# Mutational analysis of a minibinder against a CBS domain-containing protein

The target was a CBS domain-containing protein from Gammaproteobacteria, possibly one domain of a larger chain. Its site was a largely helical surface combining hydrophobic and charged side chains.

Target sequence: MLVSDYMSSTPITVQQEDNYDLAFEIMEKKNMHHLPVVDNENQVVGIVTRRDLQLAARYFKEAPVEIAEVMHTPVYTTNANTPLASAAKQMNDNRIGCLPVIGDDKIVAGMLTETDLIRALSDLLDS

Starting 65-residue minibinder: DDKKELLERIRKMERIFKKVMKKAKNLSPDERKEFEPLIEFLMKRWEEQREELAEIKKEDEDDHQ

The predicted pose of the binder on its target:
Amino acid sequence: MLVSDYMSSTPITVQQEDNYDLAFEIMEKKNMHHLPVVDNENQVVGIVTRRDLQLAARYFKEAPVEIAEVMHTPVYTTNANTPLASAAKQMNDNRIGCLPVIGDDKIVAGMLTETDLIRALSDLLDS
Amino acid sequence: DDKKELLERIRKMERIFKKVMKKAKNLSPDERKEFEPLIEFLMKRWEEQREELAEIKKEDEDDHQ
Repeated sequence: MLVSDYMSSTPITVQQEDNYDLAFEIMEKKNMHHLPVVDNENQVVGIVTRRDLQLAARYFKEAPVEIAEVMHTPVYTTNANTPLASAAKQMNDNRIGCLPVIGDDKIVAGMLTETDLIRALSDLLDS
Repeated sequence: DDKKELLERIRKMERIFKKVMKKAKNLSPDERKEFEPLIEFLMKRWEEQREELAEIKKEDEDDHQ
């Protein structure tokens, strides 16, 4: 099984210079929990999560804060053609709950999350 | 609310582990090797969530009025 079999093919991203409110609005509108953060060349530079944005909103009380200031770094990535087991090992070894999926040009292609691995395991074990 | 959400996630993981344990007894060596990293990741995430819940309960006891 490959990362592409279970990843979310959602190229929705945010720029690191964007206000964090934009990421929060996107997550609420699209019911998303993670967004990759990209630079001007669409290369992944970080990750923002819904939980972190909820905490930032309470702490900063709507101050103009850039995504770069609240995003997680360093960011680990994977490829669509990577075996799913290898991506799961990477997530376990680095203690992370999501991996941005990039193409050969390092452009974001999707996201692989803990929820995707749960679904994959359930499918394989024939729930 | 944060405690309730975390507890629900822990319970969901426990239900998945019960299914995993039943099926794992019947996996071939090749199947087990291919899927062992997924099982290991989920077990570690479950342990971390339980530790997180325990820390929240400890903090509430220390701040209890």

Initially, the binder's first helix lay against target I118, L121 and L125, while its second reached target residues including A85, N92 and E114. All structures were computed, and every effect on binding was judged from a model's assessment of the interface, not measured. Each variant carried binder mutations made on the current lead, the best design so far, and only improvements were carried forward.

## 1. F35Q and K44H

In the starting design, binder F35 rested on target L124, and binder K44 sat near the similarly charged target R95. The mutations were predicted to destabilize the complex greatly. No reliable pose emerged, so contacts could not explain the result.

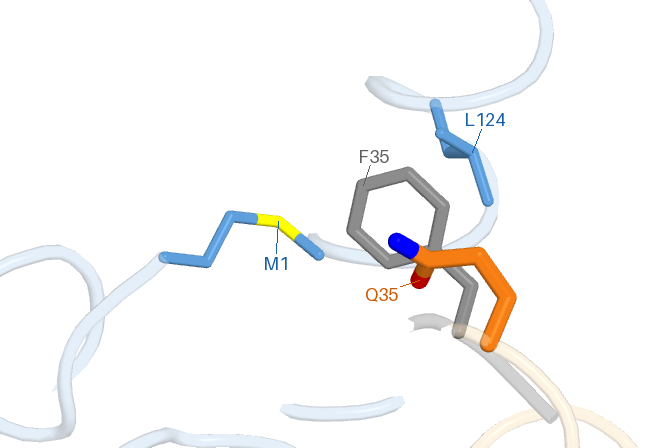
F35Q near target M1 and L124, with the old side chain in gray, the new one in orange and target residues in blue. Dashes in these pictures mark polar contacts in a single prediction; the description keeps to bonds found in a majority of the models.

## 2. V20S, L27E and F41L

Binder V20 contacted target L121 and L125, binder L27 had no steady partner, and binder F41 lay against target M91, N92, E114 and L117. Predicted affinity was lower. The variant could not be placed with confidence, although reduced hydrophobic surface at positions 20 and 41 was a plausible cause.

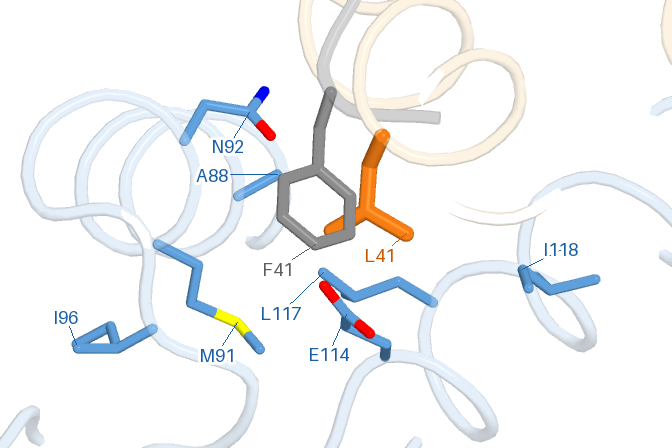
F41L among target M91, N92, E114 and L117.

## 3. E5D and M13I

In the first helix, binder E5 lacked a consistent contact and M13 leaned on target I118. This pair was predicted to stabilize the complex greatly, and the variant became the current lead.

D5 formed a hydrogen bond with target H33 and a salt bridge with target R50, while I13 only grazed the surface. Binder R9 gained a salt bridge to target E114 and binder K19 a hydrogen bond to target S122, although V20 lost packing. The helix probably settled into a better polar register, but neither mutation was tested alone.

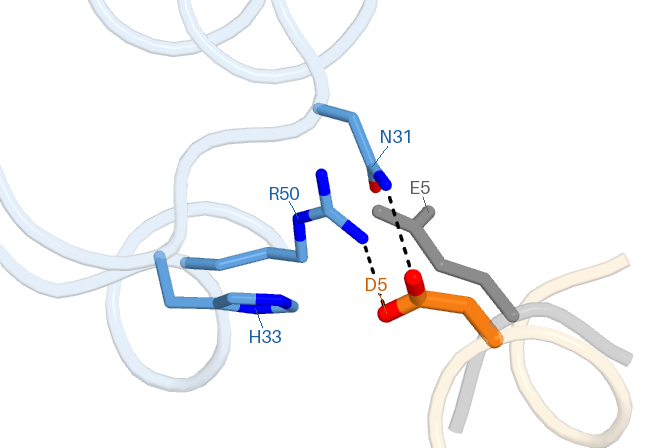
E5D near target N31, H33 and R50, with the old binder laid onto the new pose.

## 4. D2F and E55V

Binder D2 hydrogen-bonded to target Q54, and binder E55 formed a salt bridge with target R51. Predicted affinity was essentially unchanged. F2 lay against target R51 and Q54, while V55 had no steady contact, so new packing may have offset the lost polar interactions.

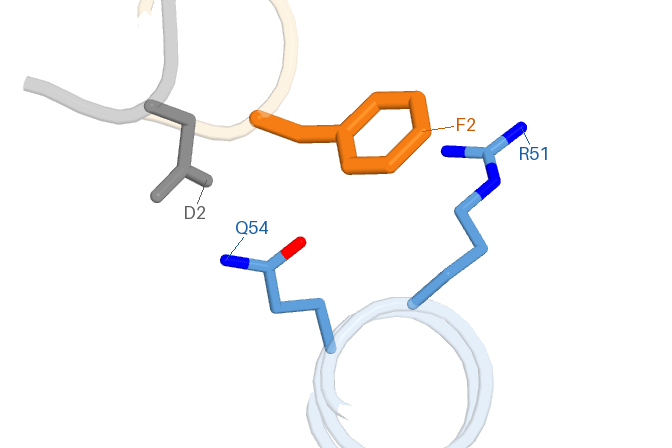
D2F beside target R51 and Q54.

## 5. V20I, K23D and P37E

Binder V20 grazed target L125, K23 contacted target L125 and paired with D126, and P37 rested on target A85. The variant had much lower predicted affinity and no dependable pose. An aspartate facing target D126 may have replaced attraction with repulsion.

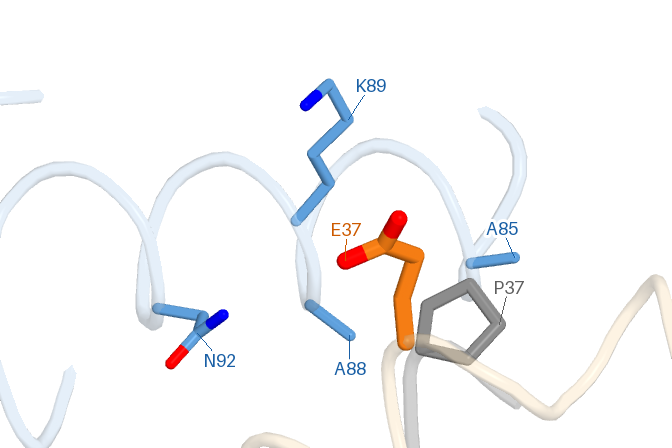
P37E near target A85, A88, K89 and N92.

## 6. D2S, R9T and V20I

Binder D2 hydrogen-bonded to target Q54, R9 engaged target H33 and E114, and V20 lightly touched target L125. Strong destabilization was predicted. I20 packed against target L125, but S2 and T9 had no steady partners, and binder K19 and K23 lost their links to target S122 and D126. These polar losses probably outweighed the added packing.

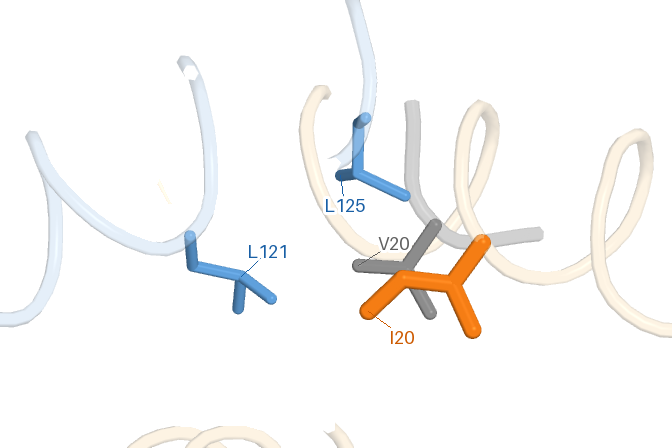
V20I beside target L121 and L125.

## 7. F35A

Binder F35, in the second helix, now lay against target L121 and L125. Alanine gave higher predicted affinity and joined the current lead.

A35 only brushed target L121 and L124, but binder V20 regained packing on target L121 and binder E31 hydrogen-bonded to target S127. Removing the bulky ring apparently let the surrounding residues fit better.

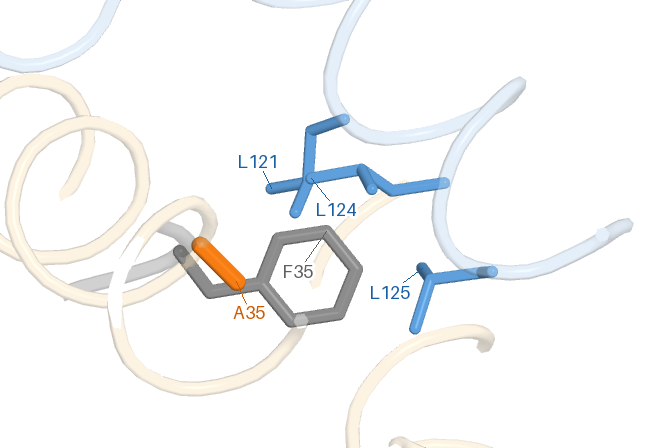
F35A near target L121, L124 and L125.

## 8. L42F, K44E and R45H

Binder L42 contacted target I118, K44 sat near target R95, and R45 formed a salt bridge with target E114. Predicted affinity fell sharply. F42 moved to target L121, E44 scarcely reached target R95, and H45 met target I118. Loss of the salt bridge and altered central packing were both plausible causes.

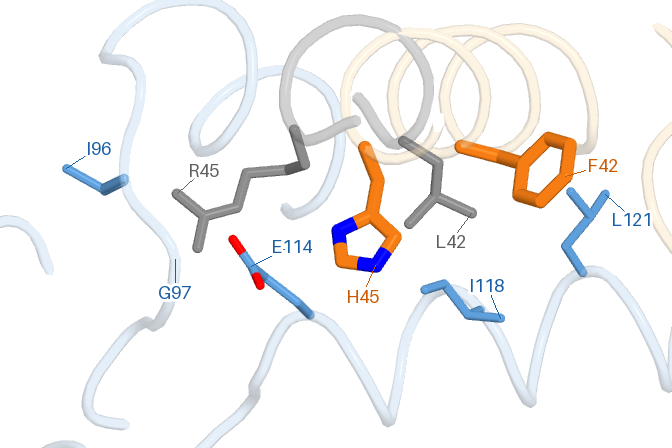
R45H and L42F near target E114, I118 and L121.

## 9. R9D, L27K and E40K

Binder R9 hydrogen-bonded to target H33, the binder's loop residue L27 covered target L124 and L125, and E40 grazed target N92. The mutations were predicted to destabilize the complex markedly.

K27 retained contact with target L125 and bonded to its backbone, K40 remained marginal, and D9 had no steady partner. An acid at position 9 was probably ill suited to the nearby target E114.

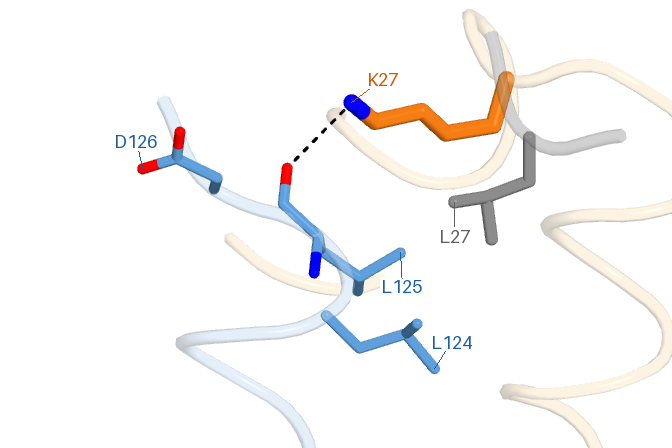
L27K beside target L124, L125 and D126.

## 10. E52L

Binder E52 had no persistent target contact. Leucine left predicted affinity about the same. It only skimmed target R51, presumably burying too little surface to matter.

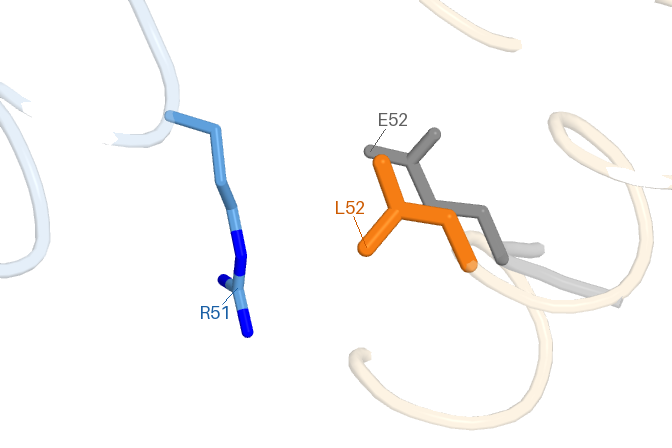
E52L beside target R51.

## 11. R9N, K12R and K19R

Binder R9 contacted target H33, K12 brushed target T115 and I118, and K19 engaged target S122, L125 and D126. The predicted effect was neutral.

N9 hydrogen-bonded to target E114 and R12 to target T115, while R19 preserved the links to target S122 and D126. One set of polar contacts seemingly substituted for another.

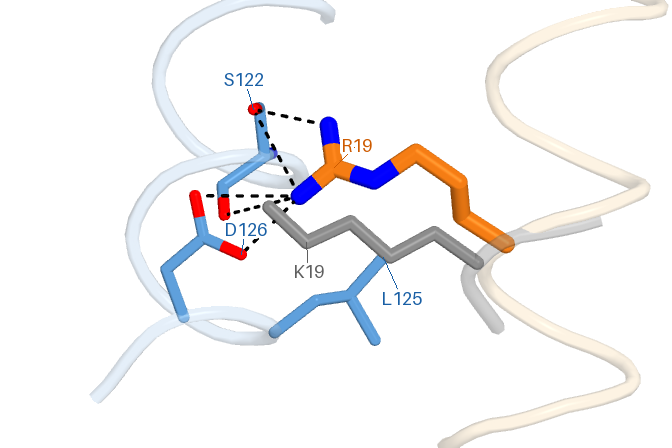
K19R near target S122, L125 and D126.

## 12. L27M and L42V

Binder L27 rested on target L124 and L125, and L42 on target I118. Predicted affinity was far lower. M27 kept only slight contact with target L125, V42 shifted to target L121, and binder K23 lost its salt bridge. Both replacements were hydrophobic, suggesting that side-chain shape mattered at one or both positions.

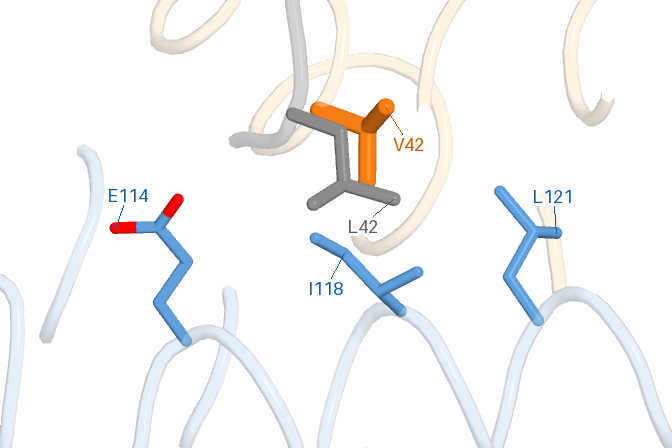
L42V near target E114, I118 and L121.

## 13. I13T and K44Q

Binder I13 lightly touched target E114 and I118, while K44 lay close to target R95. A large destabilization was predicted. Q44 packed against target R95, but T13 had no steady contact, and binder R9 and I16 lost packing. The smaller, polar threonine may have unsettled the first helix.

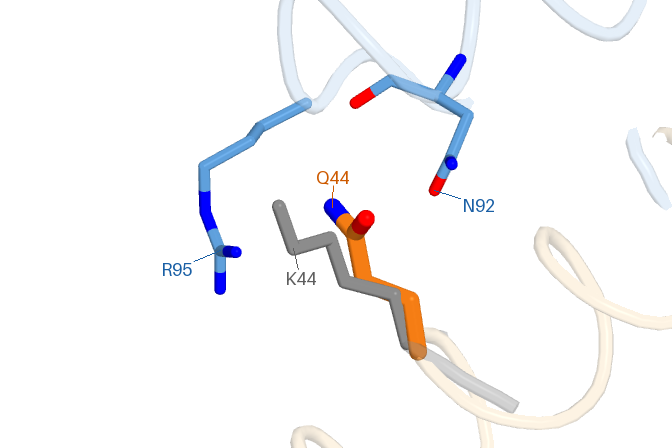
K44Q beside target N92 and R95.

## 14. P37A, L42F and R45E

Binder P37 contacted target A85, L42 contacted target I118, and R45 paired with target E114. The combination gave much lower predicted affinity.

A37 kept its contact and F42 lay against target L117 and I118, but E45 placed a negative charge near target E114. Repulsion was a likely contributor, although L42F had also appeared in unfavorable variant 8.

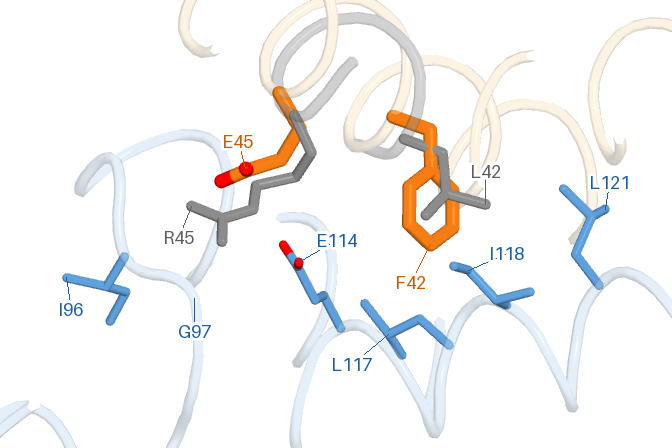
L42F and R45E near target E114, L117, I118 and L121.

## 15. D2S, K12F and Q49D

Binder D2 and Q49 hydrogen-bonded to target Q54 and E114, respectively, and K12 grazed target T115 and I118. The complex was predicted to be much less stable. F12 packed against target I118, but both hydrogen bonds disappeared. Those losses, perhaps with the added negative charge near target E114, could explain the decline.

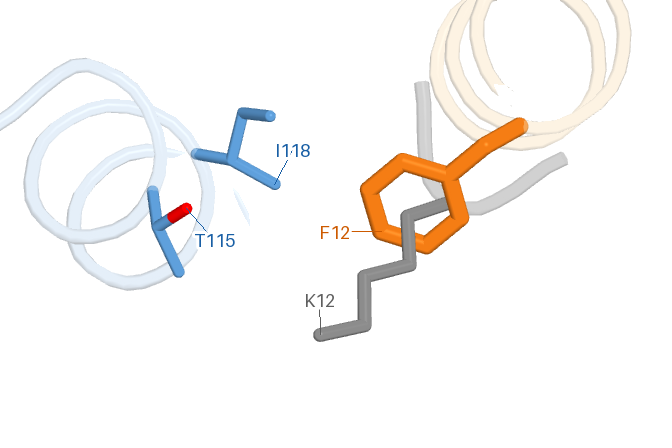
K12F beside target T115 and I118.

## 16. I16F, K19R and R45K

Binder I16 lay against target L121 and S122, K19 engaged target S122, L125 and D126, and R45 paired with target E114. Predicted affinity dropped steeply.

F16 added contact with target I118 and K45 kept the salt bridge, but R19 disengaged. Because K19R was tolerated in variant 11, the larger ring at position 16 may have displaced its neighbors.

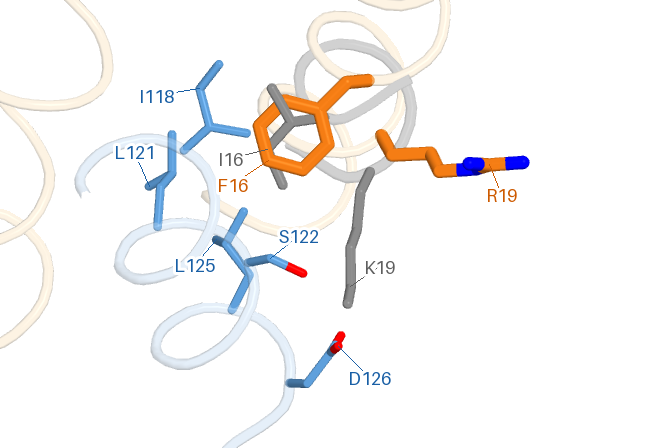
I16F and K19R near target I118, L121, S122, L125 and D126.

## 17. D2E

Binder D2 hydrogen-bonded to target Q54. Lengthening it made no appreciable difference to predicted affinity. E2 touched the same residue without the hydrogen bond, suggesting that this bond was dispensable.

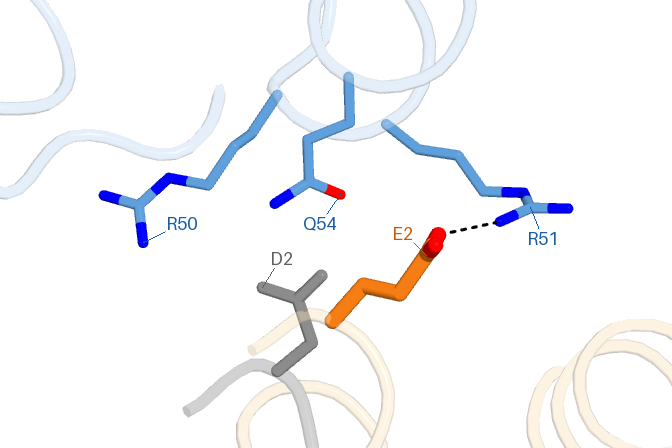
D2E near target R50, R51 and Q54.

## 18. I16A, K44M and E48Q

Binder I16 contacted target L121 and S122, while K44 sat near target R95 and E48 scarcely reached it. The mutations were predicted to stabilize the complex and were retained.

M44 lay against target N92 and R95, and Q48 hydrogen-bonded to the latter's backbone. A16 only brushed target I118, while binder L38 and F41 gained packing. Methionine probably relieved repulsion while covering the arginine's aliphatic stem, and alanine may have eased the fit, but their contributions were not separated.

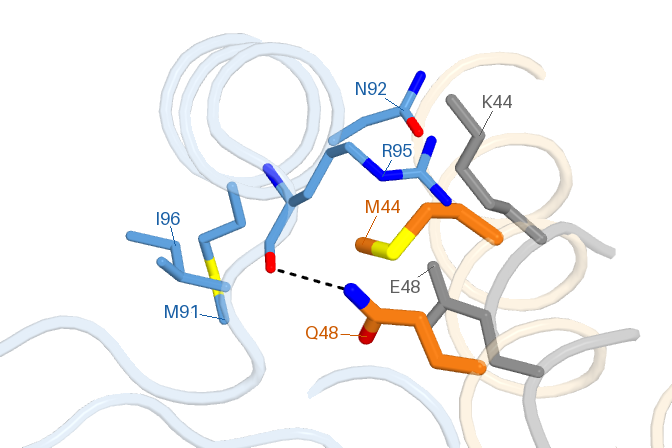
K44M and E48Q near target M91, N92, R95 and I96.

## Final design

Variant 18 was the best overall. It carried E5D, M13I, I16A, F35A, K44M and E48Q, and its predicted affinity was far higher than that of the start, with a confidently modelled interface.

Final sequence: DDKKDLLERIRKIERAFKKVMKKAKNLSPDERKEAEPLIEFLMMRWEQQREELAEIKKEDEDDHQ

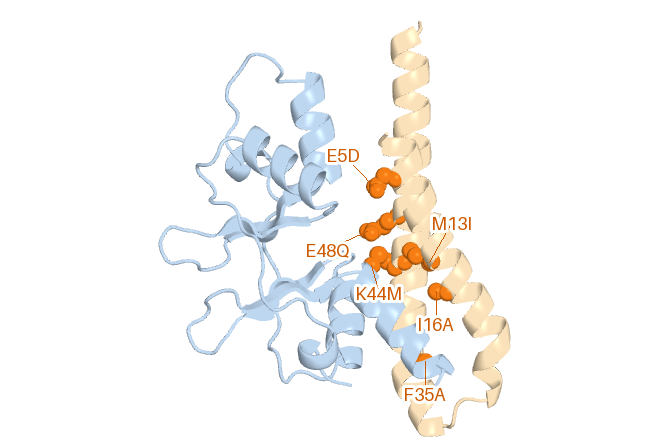
The final complex, with the target in pale blue, the binder in pale orange and side chains that differ from the start as orange spheres.

## What the predictions favored

The predictions favored a hydrophobic center, with binder L38, I39, F41 and L42 covering target L84, M91, L117, I118 and L121. Binder V20 and L27 extended it across target L121 and L125. More bulk was not necessarily useful: alanine outperformed phenylalanine at binder position 35, and alanine at 16 belonged to an improved combination.

Around this center, the favored design matched the target's charges. Binder D5 paired with target R50, binder R9 and R45 with target E114, and binder K19 and K23 with target D126. Binder E55, E59 and D63 faced the basic patch of target R51 and R58. Near target R95, the preferred variant had uncharged binder residues, M44 for packing and Q48 for hydrogen bonding.

The predictions argued against acids at binder positions 9, 23, 45 and 49, against replacing L42 with valine or phenylalanine, and against threonine at 13 or an aromatic ring at 16. These cautions remained inferences, because each came from variants with several mutations.